# A minibinder against a demethylmenaquinone methyltransferase

A glutamate stood out from an alanine-rich helix on the target, a demethylmenaquinone methyltransferase/2-methoxy-6-polyprenyl-1,4-benzoquinol methylase from Actinomycetota. It placed a negative charge beside a low, nonpolar surface, which was faced by an 83-residue helical minibinder. Every structure and outcome described here was computed, and none was measured.

Target sequence: MSEHDDGVPDLVAKAVDRARELEFGYSCEHPVGPLLATLAAAVPRRGRILELGTGAGVGVAWIVSGLSGRADVTVRTVELDAALAAEVAVDLPEWVEVITGDGEALLPGLGRFDLIFADAPAGKWSGLELTLDAVRPGGMLIVDDMDLDQYANPDHRASTAAVRTTLTTDPRLVTTELPVGSGIILATRRG

Starting binder: MKYDARLEKFFKAFEKALSGASPEDFEKYAKKFFLGAERLYLRFMKEAEKNGGEDVEEVIRIYARVMKRMIKTYERKKEEKKK

In silico complex, binder last:
Amino acid sequence: MSEHDDGVPDLVAKAVDRARELEFGYSCEHPVGPLLATLAAAVPRRGRILELGTGAGVGVAWIVSGLSGRADVTVRTVELDAALAAEVAVDLPEWVEVITGDGEALLPGLGRFDLIFADAPAGKWSGLELTLDAVRPGGMLIVDDMDLDQYANPDHRASTAAVRTTLTTDPRLVTTELPVGSGIILATRRG
Amino acid sequence: MKYDARLEKFFKAFEKALSGASPEDFEKYAKKFFLGAERLYLRFMKEAEKNGGEDVEEVIRIYARVMKRMIKTYERKKEEKKK
Repeated sequence: MSEHDDGVPDLVAKAVDRARELEFGYSCEHPVGPLLATLAAAVPRRGRILELGTGAGVGVAWIVSGLSGRADVTVRTVELDAALAAEVAVDLPEWVEVITGDGEALLPGLGRFDLIFADAPAGKWSGLELTLDAVRPGGMLIVDDMDLDQYANPDHRASTAAVRTTLTTDPRLVTTELPVGSGIILATRRG
Repeated sequence: MKYDARLEKFFKAFEKALSGASPEDFEKYAKKFFLGAERLYLRFMKEAEKNGGEDVEEVIRIYARVMKRMIKTYERKKEEKKK
């Protein structure tokens, strides 16, 4: 059976099926998945990629799909739920590092990265400065779930607006907001 | 990828998680891993049947072995947490 049936790589298709089985929402809706793959392909030689929030594995699957033919890139994905992390890891290549833990607690020790995908509360709504510190000069940060209209809770909208303000006003960053998926902010750290 | 290696990877994560779990989280982690093992079994069975069914007996055997190991590990770790 060809992966062409859905227009997505087999690894991504497996992760999407898992997301449906687990009733996981917001799984890199088009065109966010291909965007992640594109950005992953652009990381420099011996580049390092971090995902905060493995979830059902859709994001890391897209990242991996963008690295076809690259043996020089490090990929780390962090998931708080040990059992979910273990289940996802079964379908990922051995060279992908799946790390169980609290992203906010782990960030200071993870090193710095050429691409960070912030897809969990940790490192996004809490500990955002730790995430920004982990982006290498010239590196990129992609943050999802930034569309305020998807949140009914005023406190949730306010905290999201604060994240957007930080990302769009931080002098270290060149930032754009993309009205796709759940609301995407894309930022490059100045070199 | 061989089914045995895939389930062994999952089992090792289970063992590590239970060893590191606080007494408060132990039962929650165990429950999540047992549910995850069931999901992996069902997925592996679908894969085996899609590939002509030749591996079905292998998947059943490996799952039974891993499940026995998970139960034994759970019981041992549960006794250790009582101390």

That glutamate was the target's Glu87. In the starting model, the binder's Phe10, Phe33, Leu40 and Phe44 covered the surrounding helix, from Ala82 to Val90. Around them, the binder's Arg6, Lys32, Arg39 and Arg43 formed salt bridges with the target's Asp91, Asp81, Glu87 and Glu21, respectively.

Each candidate was made from, and compared with, the best design so far, called the template. All mutations were in the binder.

## Arg6Tyr and Gly36Val

Arg6Tyr with Gly36Val came out behind in the prediction. On the first helix, tyrosine kept contact with the target's Val90 but gave up the salt bridge to Asp91. On the second, valine pressed against the target's Ala83 and Glu87, while neighboring binder residues lost contacts with Glu87 and Leu22. Either lost charge or crowding could have been responsible, and the starting design remained the template.

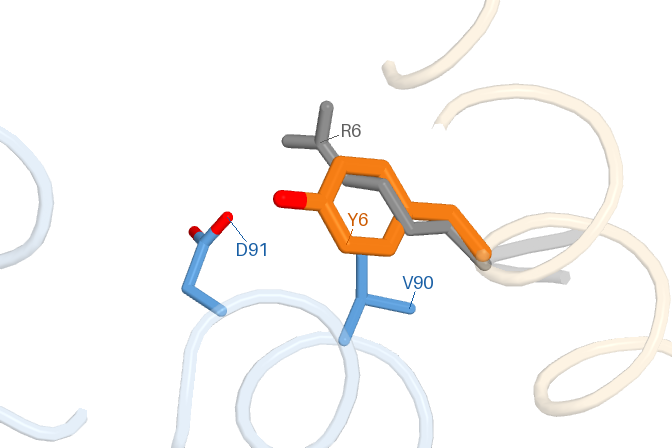
Arg6Tyr beside the target's Val90 and Asp91, with the old side chain in gray, the new one in orange and target residues in blue. In every panel, a dashed line is a polar contact in that particular model; only those that persist from model to model count as bonds in the text.

## Arg39Lys

Arg39Lys was predicted to be harmful and was not kept. Lysine, on the second helix, still touched the target's Leu22 but lost Glu87, and new polar contacts elsewhere did not compensate. Positive charge alone seemed insufficient, perhaps because arginine reaches farther and offers a carboxylate a broader hydrogen-bonding edge.

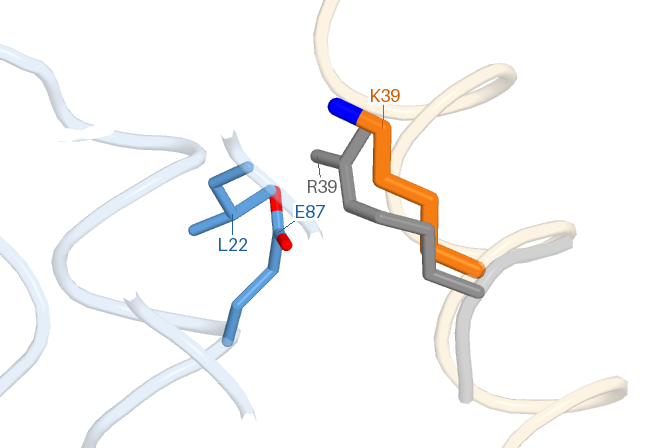
Arg39Lys with the target's Leu22 and Glu87.

## Ala13Phe

With Ala13Phe, the modelled interface improved. The alanine on the first helix had reached only the target's Ala86, whereas the phenyl ring also covered Ala85, Ala89 and the strand residue Val98. Alanines leave room for a large partner, and the ring probably buried more of this nonpolar patch. The candidate became the template.

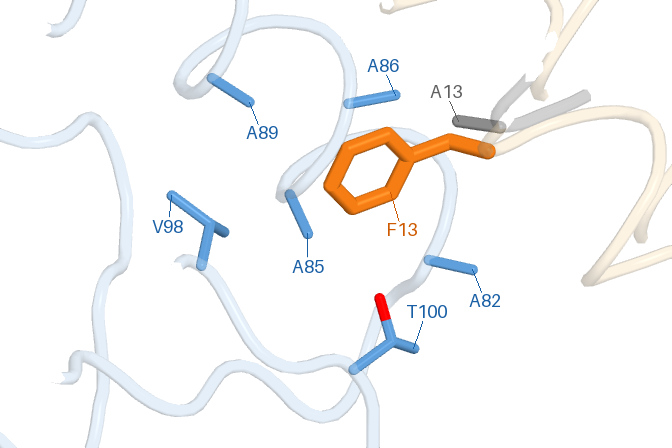
Ala13Phe among the target's Ala85, Ala86, Ala89 and Val98.

## Lys32Ala and Arg39Glu

Computed binding went down sharply with Lys32Ala and Arg39Glu, and both were discarded. These second-helix mutations removed the salt bridges to the target's Asp81 and Glu87, leaving only glancing contacts. Glu39 also set one acid near another, which may have added repulsion, although the separate costs were unknown.

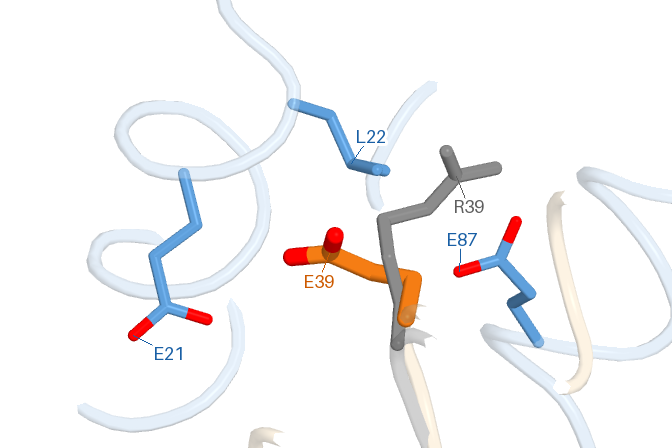
Arg39Glu near the target's Glu21, Leu22 and Glu87.

## Arg43Tyr

Arg43Tyr weakened the modelled interaction, so the template stood. Arginine had lain against the target's Arg18, despite their like charges, and paired with Glu21. Tyrosine instead made a hydrogen bond to the backbone of the target's Lys14, while the binder's Lys46 took over Glu21. That arrangement was apparently a poorer substitute.

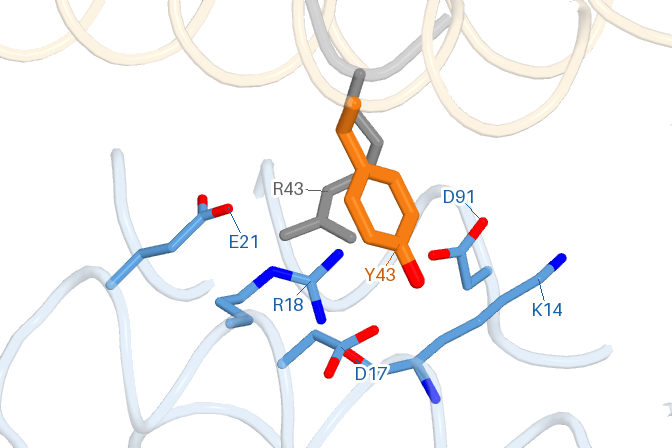
Arg43Tyr with the target's Lys14, Arg18 and Glu21.

## Tyr29Gln and Gly36Ala

The candidate carrying Tyr29Gln and Gly36Ala came out ahead in the prediction and became the template. Gln29 grazed the target's Ala82, where tyrosine had made no lasting contact, and Ala36 lightly touched Ala83 as well as Glu87. Contact with Glu87 also passed from the binder's Phe10 to Leu40. These small shifts explained little. Alanine may have steadied the second helix, as it often does in place of glycine, but neither mutation was tested alone.

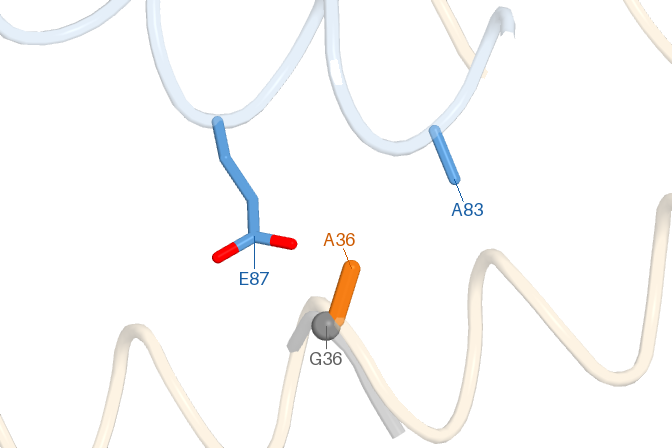
Gly36Ala facing the target's Ala83 and Glu87.

## Phe33Tyr and Leu40Tyr

Phe33Tyr and Leu40Tyr together were predicted to be very harmful and were dropped. Phe33 had covered the target's Ala82, Ala83 and Ala86, and Leu40 had rested on Glu87 and Val90. The candidate could not be placed reliably on the target, so its contacts were unknown. A buried hydroxyl at 33 or excess bulk at 40 was a plausible cause.

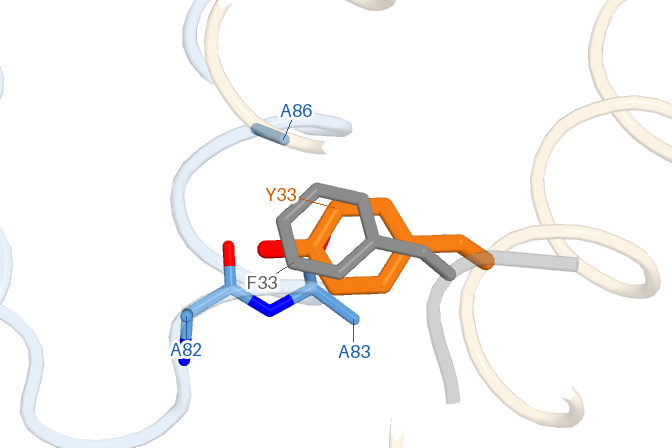
Phe33Tyr with the target's Ala82, Ala83 and Ala86.

## Phe13Val and Phe33Leu

The modelled interface deteriorated greatly under Phe13Val and Phe33Leu, leaving the template unchanged. Val13 no longer reached the target's Ala89 or Val98, and Leu33 lost Ala86. Although the binder's Phe10 and Phe44 gained contact with Val90, the smaller side chains seemed to cover too little of the alanine surface.

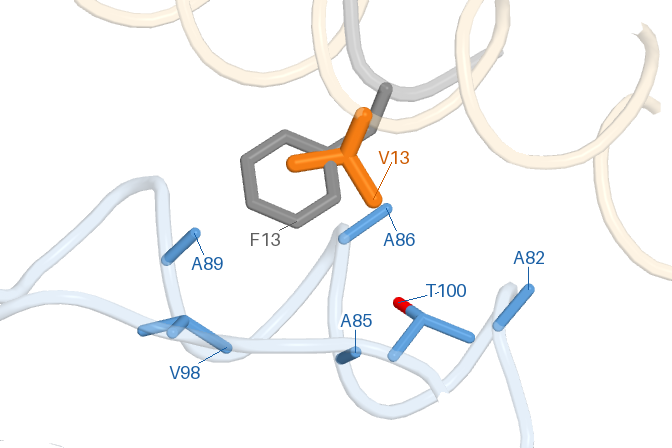
Phe13Val opposite the target's Ala85, Ala86, Ala89 and Val98.

## Gln29Thr

Gln29Thr was predicted to be harmless, but offered no advantage and was not adopted. Threonine lost the faint touch on the target's Ala82, suggesting that this peripheral contact mattered little. Elsewhere, the binder's Phe10 met Val90 and Arg43 paired with Glu87, without net benefit.

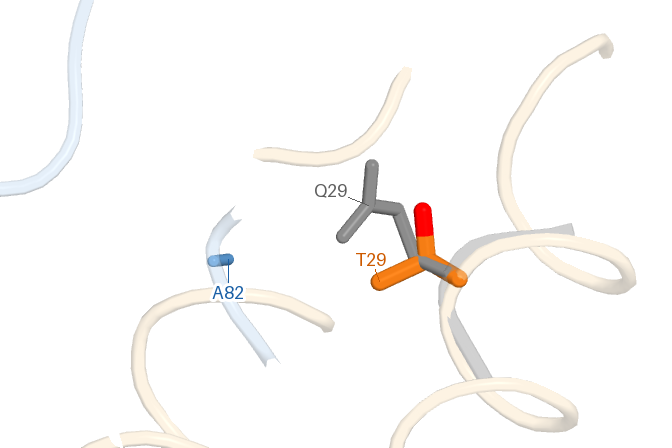
Gln29Thr near the target's Ala82.

## Leu40Val and Met67Lys

Computed binding went up with Leu40Val and Met67Lys, and both entered the template. Valine kept the contacts with the target's Glu87 and Val90, while position 67, on the third helix, had no consistent target contact before or after. The binder's Phe10 and Phe44 gained Val90, and Arg43 added a salt bridge to Glu87. The shorter side chain may have let its neighbors settle closer. However, some of these contacts had appeared earlier without benefit, and an indirect effect of Lys67 remained possible.

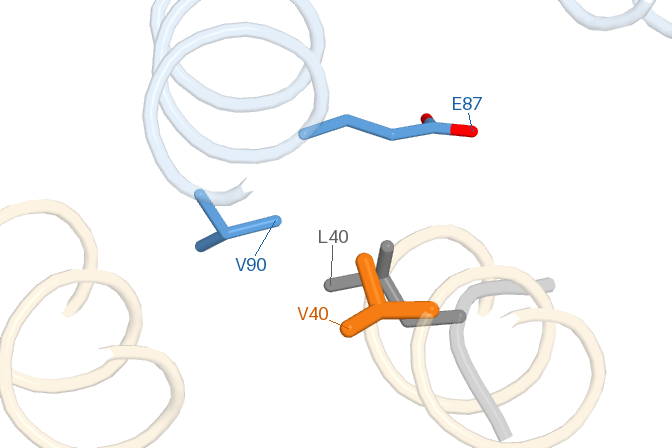
Leu40Val against the target's Glu87 and Val90.

## Phe10Leu and Arg43Ile

Phe10Leu with Arg43Ile fell far behind in the prediction and was set aside. Leucine retained the target's Val90 but lost Ala86. Isoleucine gave up all of arginine's contacts, including the salt bridges to the target's Glu21 and Glu87. Nonpolar coverage and charge pairing thus declined together, and both may have contributed.

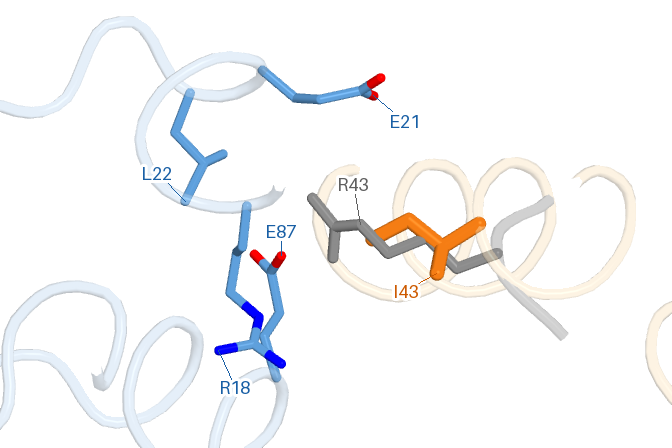
Arg43Ile with the target's Arg18, Glu21, Leu22 and Glu87.

## Phe10Lys and Phe33Met

Under Phe10Lys and Phe33Met, the modelled interaction became much weaker, and the template was retained. The two rings had shared the target's Ala86 and covered the helix on either side. Without them, no dependable bound arrangement emerged. Lysine may have brought charge onto a nonpolar surface, while flexible methionine lacked a ring's broad face.

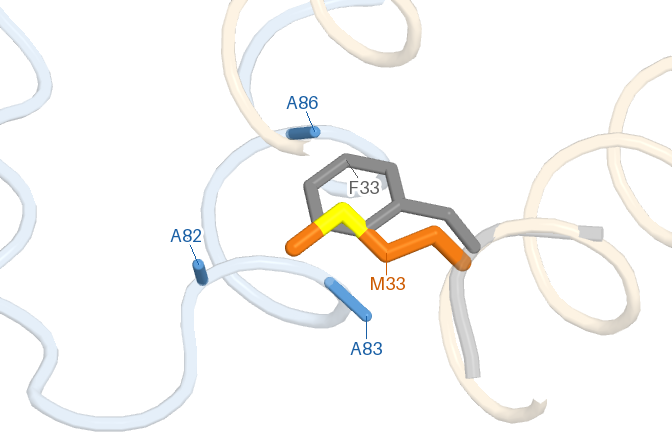
Phe33Met with the target's Ala82, Ala83 and Ala86.

## Arg6Met and Ala36Ile

Arg6Met and Ala36Ile drove computed binding far down, and neither was kept. Methionine touched the target's Val90 but lost arginine's hydrogen bond to that residue's backbone and its salt bridge to Asp91, which the binder's Arg43 picked up. Isoleucine pressed on the target's Ala83 and Glu87, while the binder's Arg39 and Val40 lost close packing there. This echoed Arg6Tyr with Gly36Val, and again lost charge could not be separated from crowding.

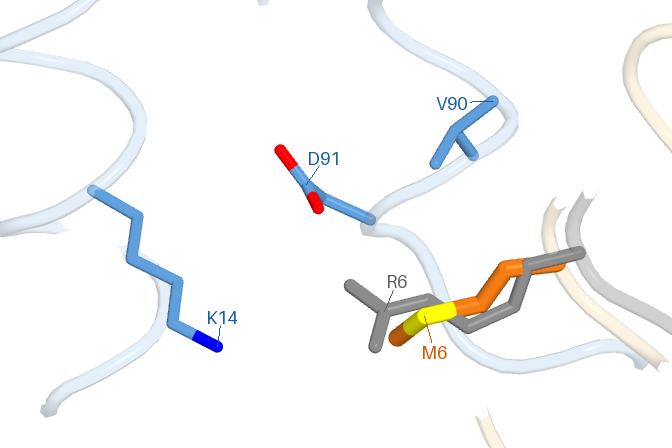
Arg6Met beside the target's Lys14, Val90 and Asp91.

## Lys46Leu

Lys46Leu left computed binding essentially unchanged and was not carried forward. Lysine, on the second helix, had only brushed the target's Glu21, and leucine made no persistent contact. There was apparently little to lose at this edge.

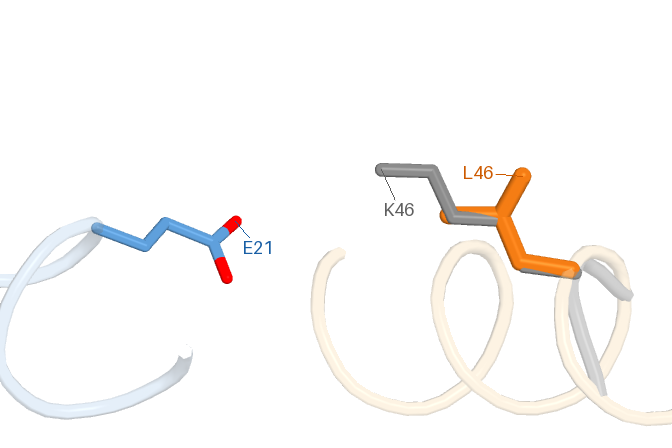
Lys46Leu near the target's Glu21.

## Lys46Arg

Lys46Arg came out level in the prediction, so lysine stayed. Arginine formed a salt bridge with the target's Glu21, but the binder's Arg43 already paired with that acid. A second partner at the rim, probably exposed to water, seemed to add little.

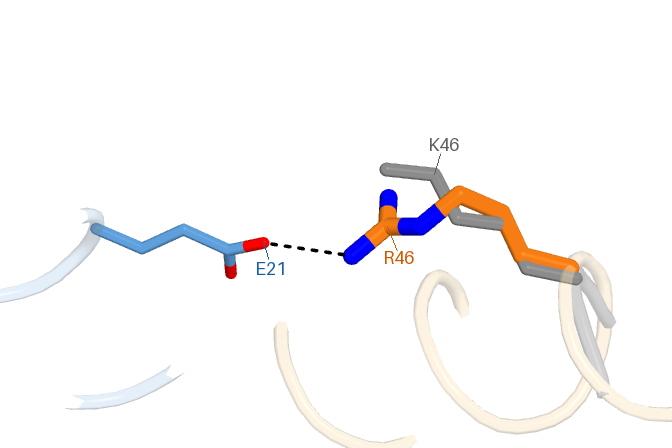
Lys46Arg with the target's Glu21.

## What the target favored

The best design carried Ala13Phe, Tyr29Gln, Gly36Ala, Leu40Val and Met67Lys. It came out far ahead of the start in the prediction, with a confidently modelled interface.

Final binder: MKYDARLEKFFKFFEKALSGASPEDFEKQAKKFFLAAERVYLRFMKEAEKNGGEDVEEVIRIYARVKKRMIKTYERKKEEKKK

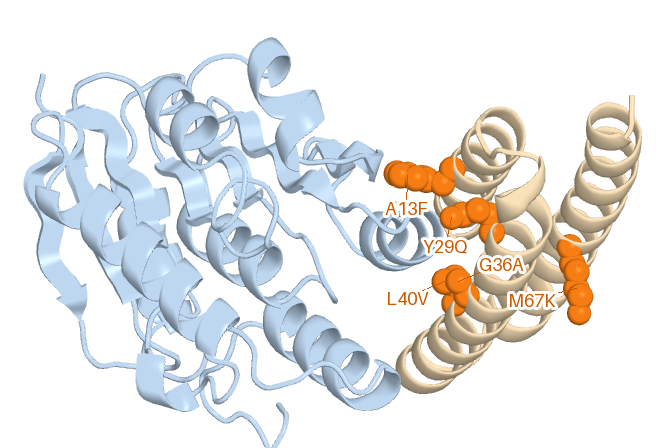
The whole final complex, with the target in pale blue, the binder in pale orange and side chains that differ from the start as orange spheres.

The predictions favored broad nonpolar rings over the target's alanine-rich helix. The clearest case was the binder's Phe13, which extended to the target's Val98. Phe10 and Phe33 also appeared important, although they were changed only in paired mutations. Near the target's Glu87, the favored designs had compact side chains, alanine at binder position 36 and valine at 40.

Around this core, the predictions favored arginine at binder positions 39 and 43, facing the target's Glu87 and Glu21. Less directly, they supported Arg6 opposite Asp91 and Lys32 opposite Asp81. Binder positions 29 and 46 tolerated some variation. The changes to avoid, on this computed evidence, were shrinking the rings or making them polar, adding bulk at 36 or 40, and giving up the established salt bridges.